# A nanobody interface with Thermotoga maritima TM_1000

The starting design is a nanobody whose three binding loops, CDR1 to CDR3, rest on a largely helical surface of the UPF0332 protein TM_1000 from Thermotoga maritima. All structures and effects on binding described here are computed, not measured.

Target sequence: MNEKEKIIEYWRRRARECLDDAKLLLKNERLHSAVNRIYYALFYQVSALLLAKGLSFSKHSGVLAAFNREFVKTGKVNKELGKFYNRMFEHRKTGDYGELVEFEEENVKDWIRKAEGFLDAIEKLIEDLKRA

Starting nanobody: QVQLVESGGGMVQPGGSLRLSCAASGFDLVFFTMSWVRRAPGKGPEWVSVIYSIAGKISYADSVEGRFTISRDNAKNTLYLQMNSLKPEDTALYYCARMRYYGGRRYIDYWGQGTQVTVSS

A model of the two together, with the target as the first chain:
């Protein structure tokens, strides 16, 4: 396994670990922290996908822009997944900058379920790129 | 809390048509790869059709391609299988299934209870 493949596999593992952390944080009523972990689960998985195409970025906004350009706007990823990543990106920004944000437990549960599907979808795309 | 409830099965003559429905609750269909699986008498499970969560990707078993159409309605959170030109060999219990894709493997984590399709004269 070459270095690029090792990094891709590491980020895929980090993505799943972040989502597991979000579930634990939700169970302990730590909603802000759970939302942060949901976002990072998506971020790591998308970063792995982009690296499979030979792209990497130093900024979160670069990852978002490249994901939208390379996968959402081209129709390789359905629009609902793209909207979900955008929404979680904004929630992370809002929470990180100390704005008054209250999350509802039911919304966080919903986002965790969506994140499970999101990670699966991106993993499928990574595997498809390997076989291409 | 995930539930998949199939309906629309029944008895039909060869050459007839049926539309199966699968009402999903506890998750949004659009985020997951979904499939129809059937079990014919005396046989193991057979993959009939898959609709992937990545856009526009659908696959069919060779035995049903051209006759069956998988689709979903995201607003109703419902999966469909339109079955045309039915043959006696299509007689089976049909299941709706939610797929997972984890660690490079594809597997089913939730099944419905199934709906019976019987094709006979």
């Amino acid at each position: 396994m070459n270095e690029k493949e090792k990094i891709i596999e590491y980020w895929r593992r980090r993505a799943r670990e972040c989502l597991d952390d979000a579930k634990l944080l939700l169970k302990n009523e730590r909603l802000h922290s759970a939302v942060n972990r949901i976002y990072y689960a998506l971020f790591y998985q998308v970063s792995a996908l982009l690296l499979a195409k030979g792209l990497s970025f130093s900024k979160h906004s670069g990852v978002l822009a490249a994901f939208n350009r390379e996968f959402v706007k081209t129709g390789k990823v359905n629009k609902e997944l793209g909207k979900f990543y955008n929404r979680m990106f904004e929630h992370r920004k809002t929470g990180d900058y100390g704005e008054l944000v209250e999350f509802e437990e039911e919304n966080v549960k919903d986002w965790i379920r969506k994140a499970e599907g999101f990670l699966d979808a991106i993993e499928k795309l990574i595997e498809d790129l390997k076989r291409a | 809390q995930v539930q998949l409830v199939e309906s629309g099965g029944g008895m039909v003559q060869p050459g007839g048509s049926l539309r199966l429905s699968c009402a999903a609750s506890g998750f949004d269909l659009v985020f997951f790869t979904m499939s129809w699986v059937r079990r014919a008498p005396g046989k193991g499970p057979e993959w009939v059709s898959v609709i992937y969560s990545i856009a526009g990707k659908i696959s069919y078993a060779d035995s049903v391609e051209g006759r069956f159409t998988i689709s979903r309605d995201n607003a109703k959170n419902t999966l469909y299988l339109q079955m045309n030109s039915l043959k006696p060999e299509d007689t089976a219990l049909y299941y709706c299934a939610r797929m997972r894709y984890y660690g490079g493997r594809r597997y089913i984590d939730y099944w419905g209870q199934g709906t019976q399709v019987t094709v006979s004269s």

Numbering is sequential along each chain and follows no antibody scheme. In CDR1, Phe31 lies against target Glu80, Leu81, Phe84 and Lys114, while the binder's Asp28 pairs with that lysine. In CDR2, Ser53 makes a backbone hydrogen bond to target Asn78, and the binder's Ile54 meets target Lys124 and Leu125. CDR3 supplies Arg100 and Tyr101, which both engage target Asp120. Each design is made from, and compared with, the best so far, called the parent sequence.

## CDR2 and the neighboring CDR3 contacts

The first design changes binder Ala55 to Asn and Arg106 to Tyr. The alanine rests on target Asn78, whereas the arginine has no lasting contact. Together, the edits are predicted to boost binding greatly.

Asn55 only grazes target Gly75, Lys76 and Asn78, but the new tyrosine lies against target Lys124. Binder Ile54 gains contact with target Val77 and a backbone-to-backbone hydrogen bond with target Asn78. Binder Tyr52 and Lys57 move off target Lys124, and Lys57 loses its salt bridge to target Asp128. Better packing and less repulsion between lysines may contribute, though neither edit can be credited alone. Both enter the parent sequence.

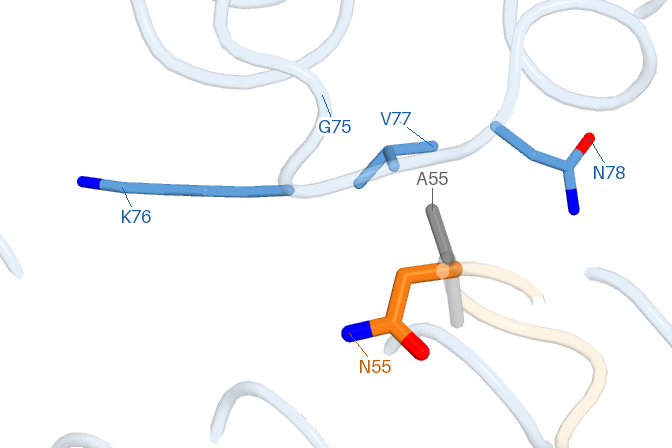
Ala55 to Asn, with the old side chain in gray, the new one in orange, and target Gly75, Lys76, Val77 and Asn78 in blue. Dashes in these pictures mark polar contacts in a single prediction; a bond that most other predictions lack is treated as absent in the text.

Binder Ile54, now touching target Val77, Ala121 and Leu125, is changed to Asn. Predicted binding is about the same, and the edit is not kept. Asparagine loses the valine contact but holds the other two and the backbone bond, which may be enough to accommodate a polar side chain.

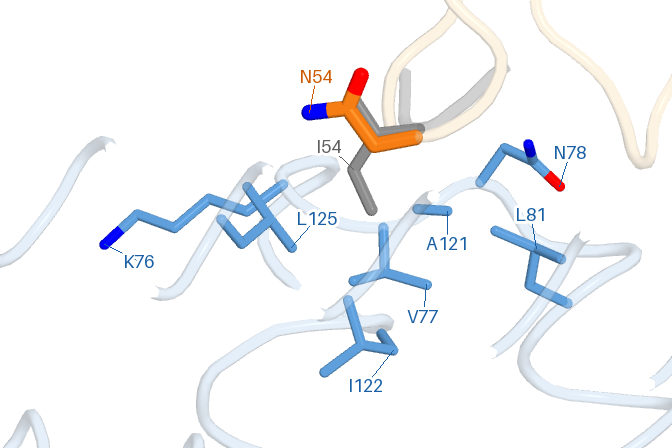
Ile54 to Asn among target Val77, Asn78, Ala121 and Leu125.

The next design combines Asn55 to Tyr with Tyr101 to Lys. The asparagine skims the target loop, while Tyr101 lies along target Glu123, Lys124 and Glu127. The calculation strongly disfavors the pair, and it is dropped. Although the lysine forms a salt bridge with target Glu127 and the new tyrosine meets target Asn78, binder Ile54 loses its backbone bond and its contact with target Val77. Either that disturbance or the loss of the ring at position 101 could be responsible.

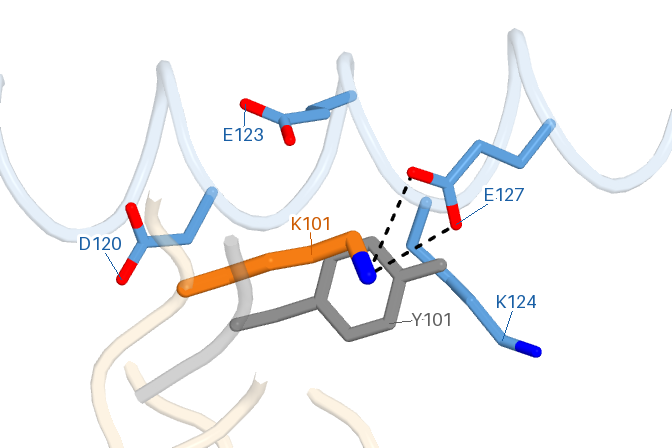
Tyr101 to Lys beside target Asp120, Glu123, Lys124 and Glu127.

Ser53 to Tyr enlarges a binder residue whose backbone bonds to target Asn78. The edit is predicted to destabilize the complex severely, so serine stays. The nanobody cannot be placed with confidence, leaving its contacts unknown; the ring may simply lack room.

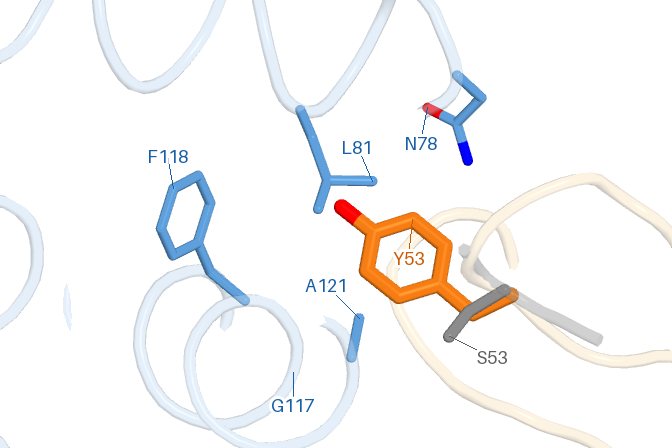
Ser53 to Tyr with target Asn78, Leu81, Phe118 and Ala121.

## The CDR3 tip and the other loops

Binder Tyr102, which only brushes target Arg16 and Glu123, becomes Arg. This edit is slightly favored by the calculation and joins the parent sequence. The new side chain rests against target Arg16 despite their shared charge, and binder Arg100 gains a salt bridge to target Glu116. Arginines can stack their flat ends, and such packing, with the added bridge, may outweigh the repulsion.

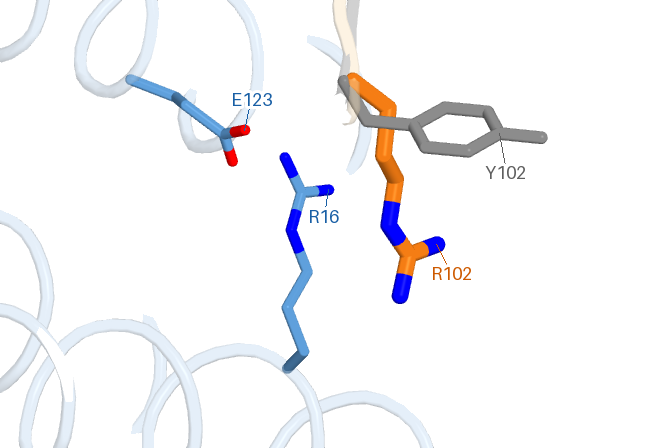
Tyr102 to Arg near target Arg16 and Glu123.

Val30 to Gly is then paired with Arg102 to Tyr, replacing side chains that touch target Glu80 and Arg16, respectively. The combination is predicted to diminish binding sharply and is set aside. Glycine scarcely reaches the target; tyrosine still meets target Arg16, but binder Arg100 loses its new bridge. Since the exchange at position 102 has only a slight effect alone, the glycine probably accounts for most of the cost, through lost packing or a looser loop.

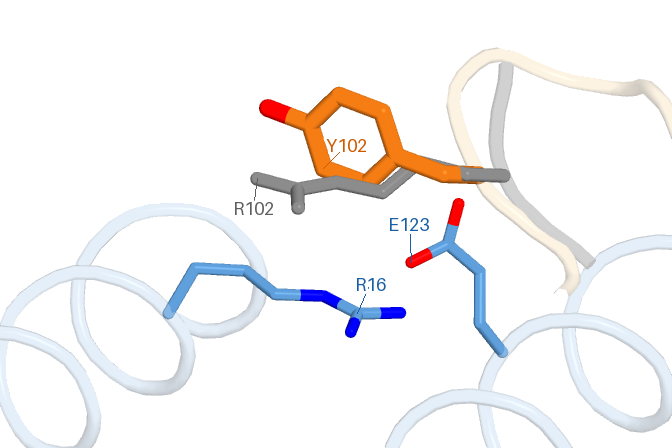
Arg102 to Tyr alongside target Arg16 and Glu123.

Ile54 to Asn is tested on the parent sequence carrying Arg102, where the isoleucine still touches target Val77, Ala121 and Leu125. The calculation is again indifferent, and isoleucine remains. As before, the valine contact goes and the backbone bond survives, while binder Asn55 now leans on target Lys76.

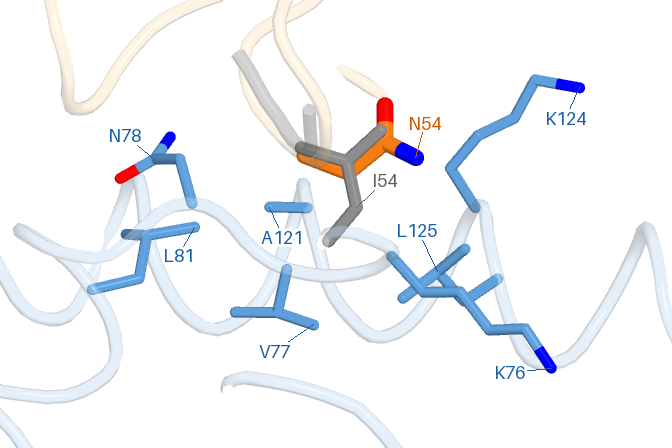
Ile54 to Asn with target Lys76, Val77, Asn78, Ala121 and Leu125.

## Along the target's C-terminal helix

Gly26 to Trp adds a large ring where the binder's backbone bonds to target Arg113. Modelled binding is essentially unchanged, so glycine is retained. The bond persists and the ring finds no partner, suggesting that this contact needs only the main chain.

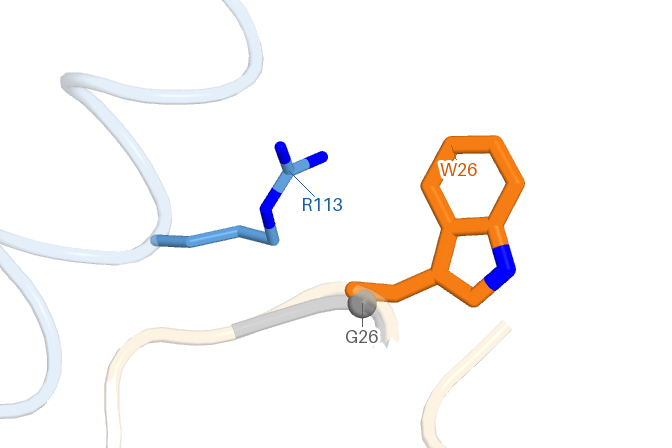
Gly26 to Trp next to target Arg113.

Tyr101 to Arg replaces the binder ring spanning target Glu123, Lys124 and Glu127. The edit is predicted to destabilize the complex and is not adopted. Arginine makes backbone bonds to target Arg16 and Asp120 and lies against target Asp120 and Lys124, but leaves both glutamates. A flexible, charged chain may cover this stretch less well than a ring, consistent with the earlier lysine design.

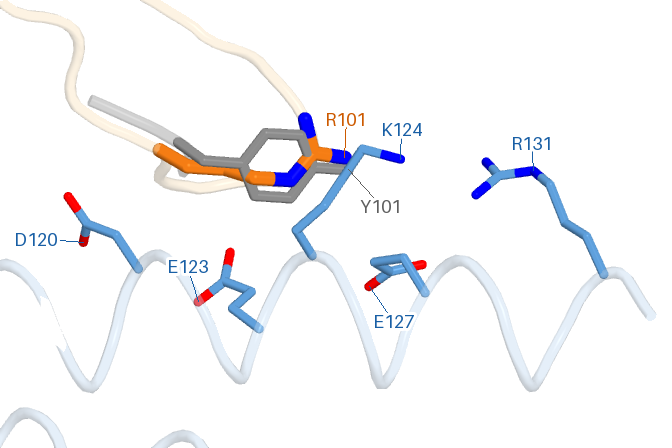
Tyr101 to Arg with target Asp120, Glu123, Lys124 and Glu127.

Binder Asp28, which forms a salt bridge with target Lys114 but sits near the like charge of target Asp110, is changed to Leu. The calculation slightly disfavors this design, and aspartate stays. Leucine touches the lysine without pairing with its charge, and binder Gly26 loses its backbone bond. These losses seem to outweigh any relief from repulsion.

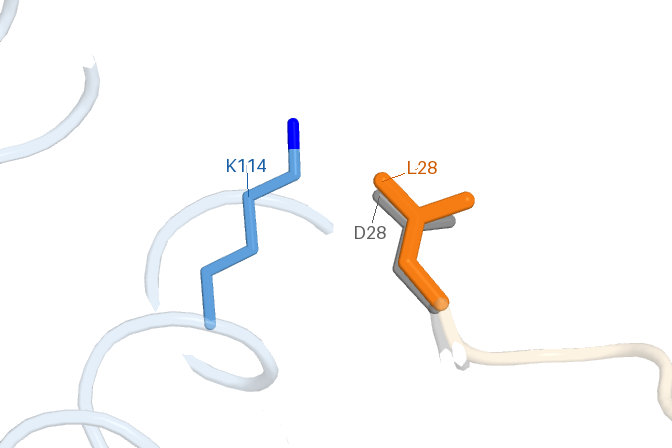
Asp28 to Leu beside target Lys114.

Another design joins Phe31 to Ile with Asn55 to Leu. The phenylalanine sits against target Leu81, Phe84 and Lys114, and the asparagine lightly touches the target loop. A large loss of binding is predicted, and neither edit is kept. No reliable arrangement of the complex emerges. Removing an aromatic ring from a hydrophobic patch is a plausible cause, but its effect cannot be separated from that of Leu55.

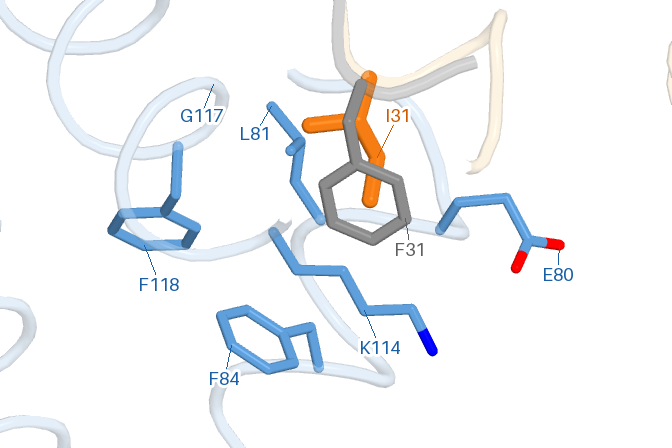
Phe31 to Ile among target Leu81, Phe84, Lys114 and Phe118.

Phe32 to Tyr adds a hydroxyl to the binder ring lying over target Glu116 and Gly117. The predicted effect is neutral, and the parent sequence stands. Tyrosine contacts target Arg113 and Gly117 and hydrogen-bonds to that arginine's backbone. Other contacts appear, including a hydrogen bond from binder Tyr101 to target Glu127, but binder Arg100 loses its bridge to target Glu116, so gains and losses may cancel.

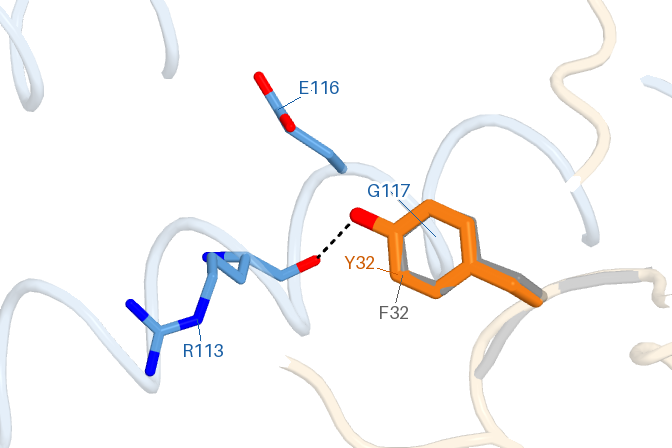
Phe32 to Tyr near target Arg113, Glu116 and Gly117.

Binder Gly103, in marginal contact with target Glu123, becomes Ser. Computed binding hardly moves, and the edit is left out. Serine bonds to the glutamate through its backbone, as glycine does in the starting design, so its side chain apparently adds little.

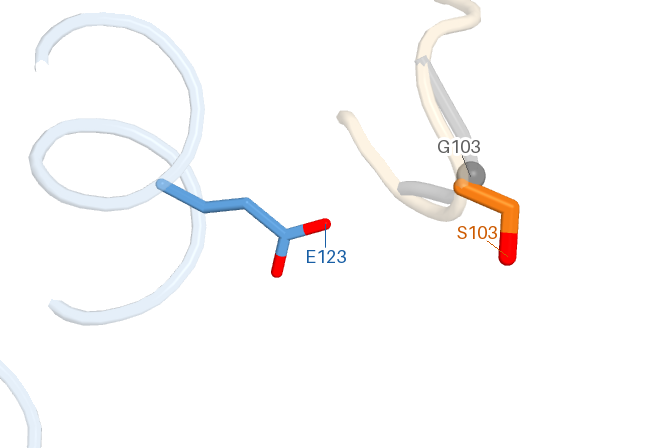
Gly103 to Ser next to target Glu123.

Tyr101 to Phe and Arg102 to Tyr together alter the ring on target Glu123, Lys124 and Glu127 and the side chain on target Arg16. The pair is disfavored by the calculation and discarded. Phenylalanine preserves the old ring's contacts, but Tyr102 only brushes the target, and binder Arg100 loses its bridge to target Glu116. The edit at position 102 likely explains part of the decline. The missing hydroxyl may also matter, though the contacts do not show how.

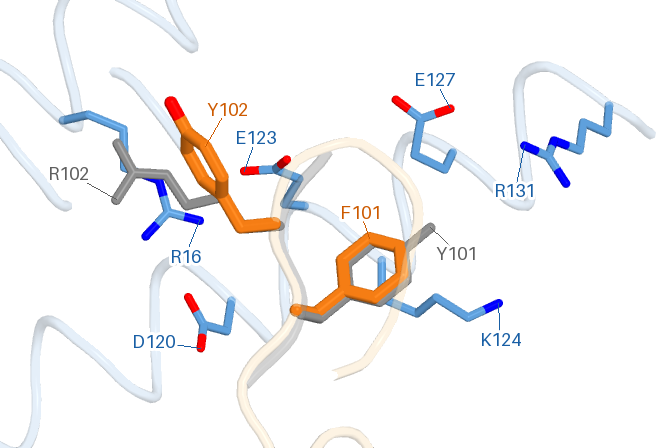
Tyr101 to Phe and Arg102 to Tyr with target Arg16, Glu123, Lys124 and Glu127.

## Nonpolar side chains of CDR2 and CDR1

Ile54 to Leu moves the branch point of the binder side chain touching target Val77, Ala121 and Leu125. The edit is predicted to stabilize the complex slightly and is carried forward. Leucine keeps the same partners and backbone bond, so the contacts do not explain the gain.

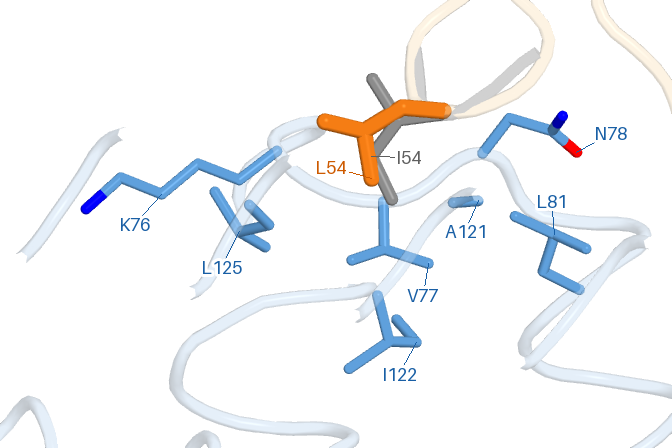
Ile54 to Leu among target Val77, Asn78, Ala121 and Leu125.

With Leu54 in the parent sequence, Phe32 to Tyr again alters the ring over target Glu116 and Gly117. The calculation shows no clear preference, and phenylalanine stays. Tyrosine bonds to the backbone of target Arg113 while binder Arg100 lets go of target Glu116, apparently another even trade.

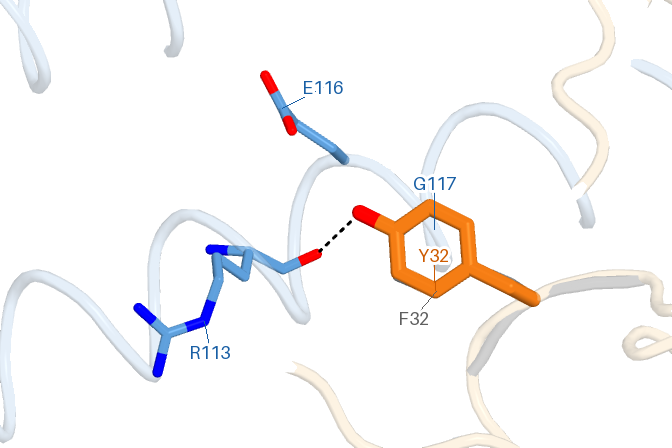
Phe32 to Tyr with target Arg113, Glu116 and Gly117.

## The interface as a whole

The best design carries Ile54 to Leu, Ala55 to Asn, Tyr102 to Arg and Arg106 to Tyr. The calculation strongly favors it over the start and models its interface with confidence.

Final nanobody: QVQLVESGGGMVQPGGSLRLSCAASGFDLVFFTMSWVRRAPGKGPEWVSVIYSLNGKISYADSVEGRFTISRDNAKNTLYLQMNSLKPEDTALYYCARMRYRGGRYYIDYWGQGTQVTVSS

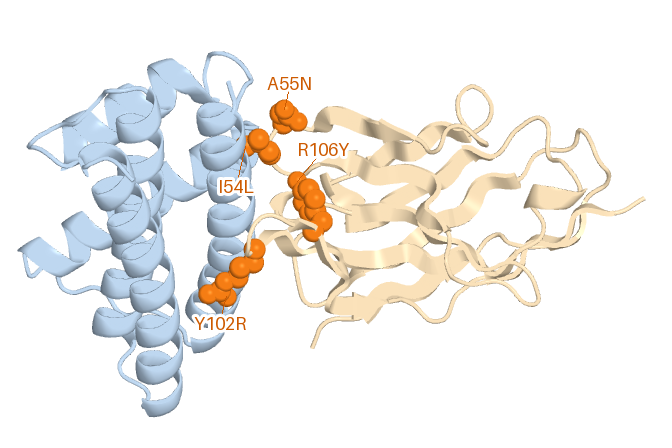
The final complex, with the target in pale blue, the binder in pale orange and side chains that differ from the start as orange spheres.

For this target, the predictions favor nonpolar packing supported by salt bridges and backbone hydrogen bonds. In CDR1, that means an acid at position 28 for target Lys114, a packing side chain such as valine at 30, and probably an aromatic ring at 31. CDR2 does best with a small residue at 53 and leucine, narrowly, at 54, both making backbone bonds to target Asn78. In CDR3, the preferred arrangement has Arg100 facing target Glu116 and Asp120, tyrosine at 101 along the helix and, by a small margin, arginine at 102. Binder Asn55 and Tyr106 are supported as a pair.

Binder positions 26, 32 and 103 tolerate the substitutions tried. The predictions argue against glycine at 30, a bulky ring at 53, a long basic side chain at 101 and, mildly, leucine at 28. Large hydrophobic residues at 55 also warrant caution, although they appear only alongside other edits.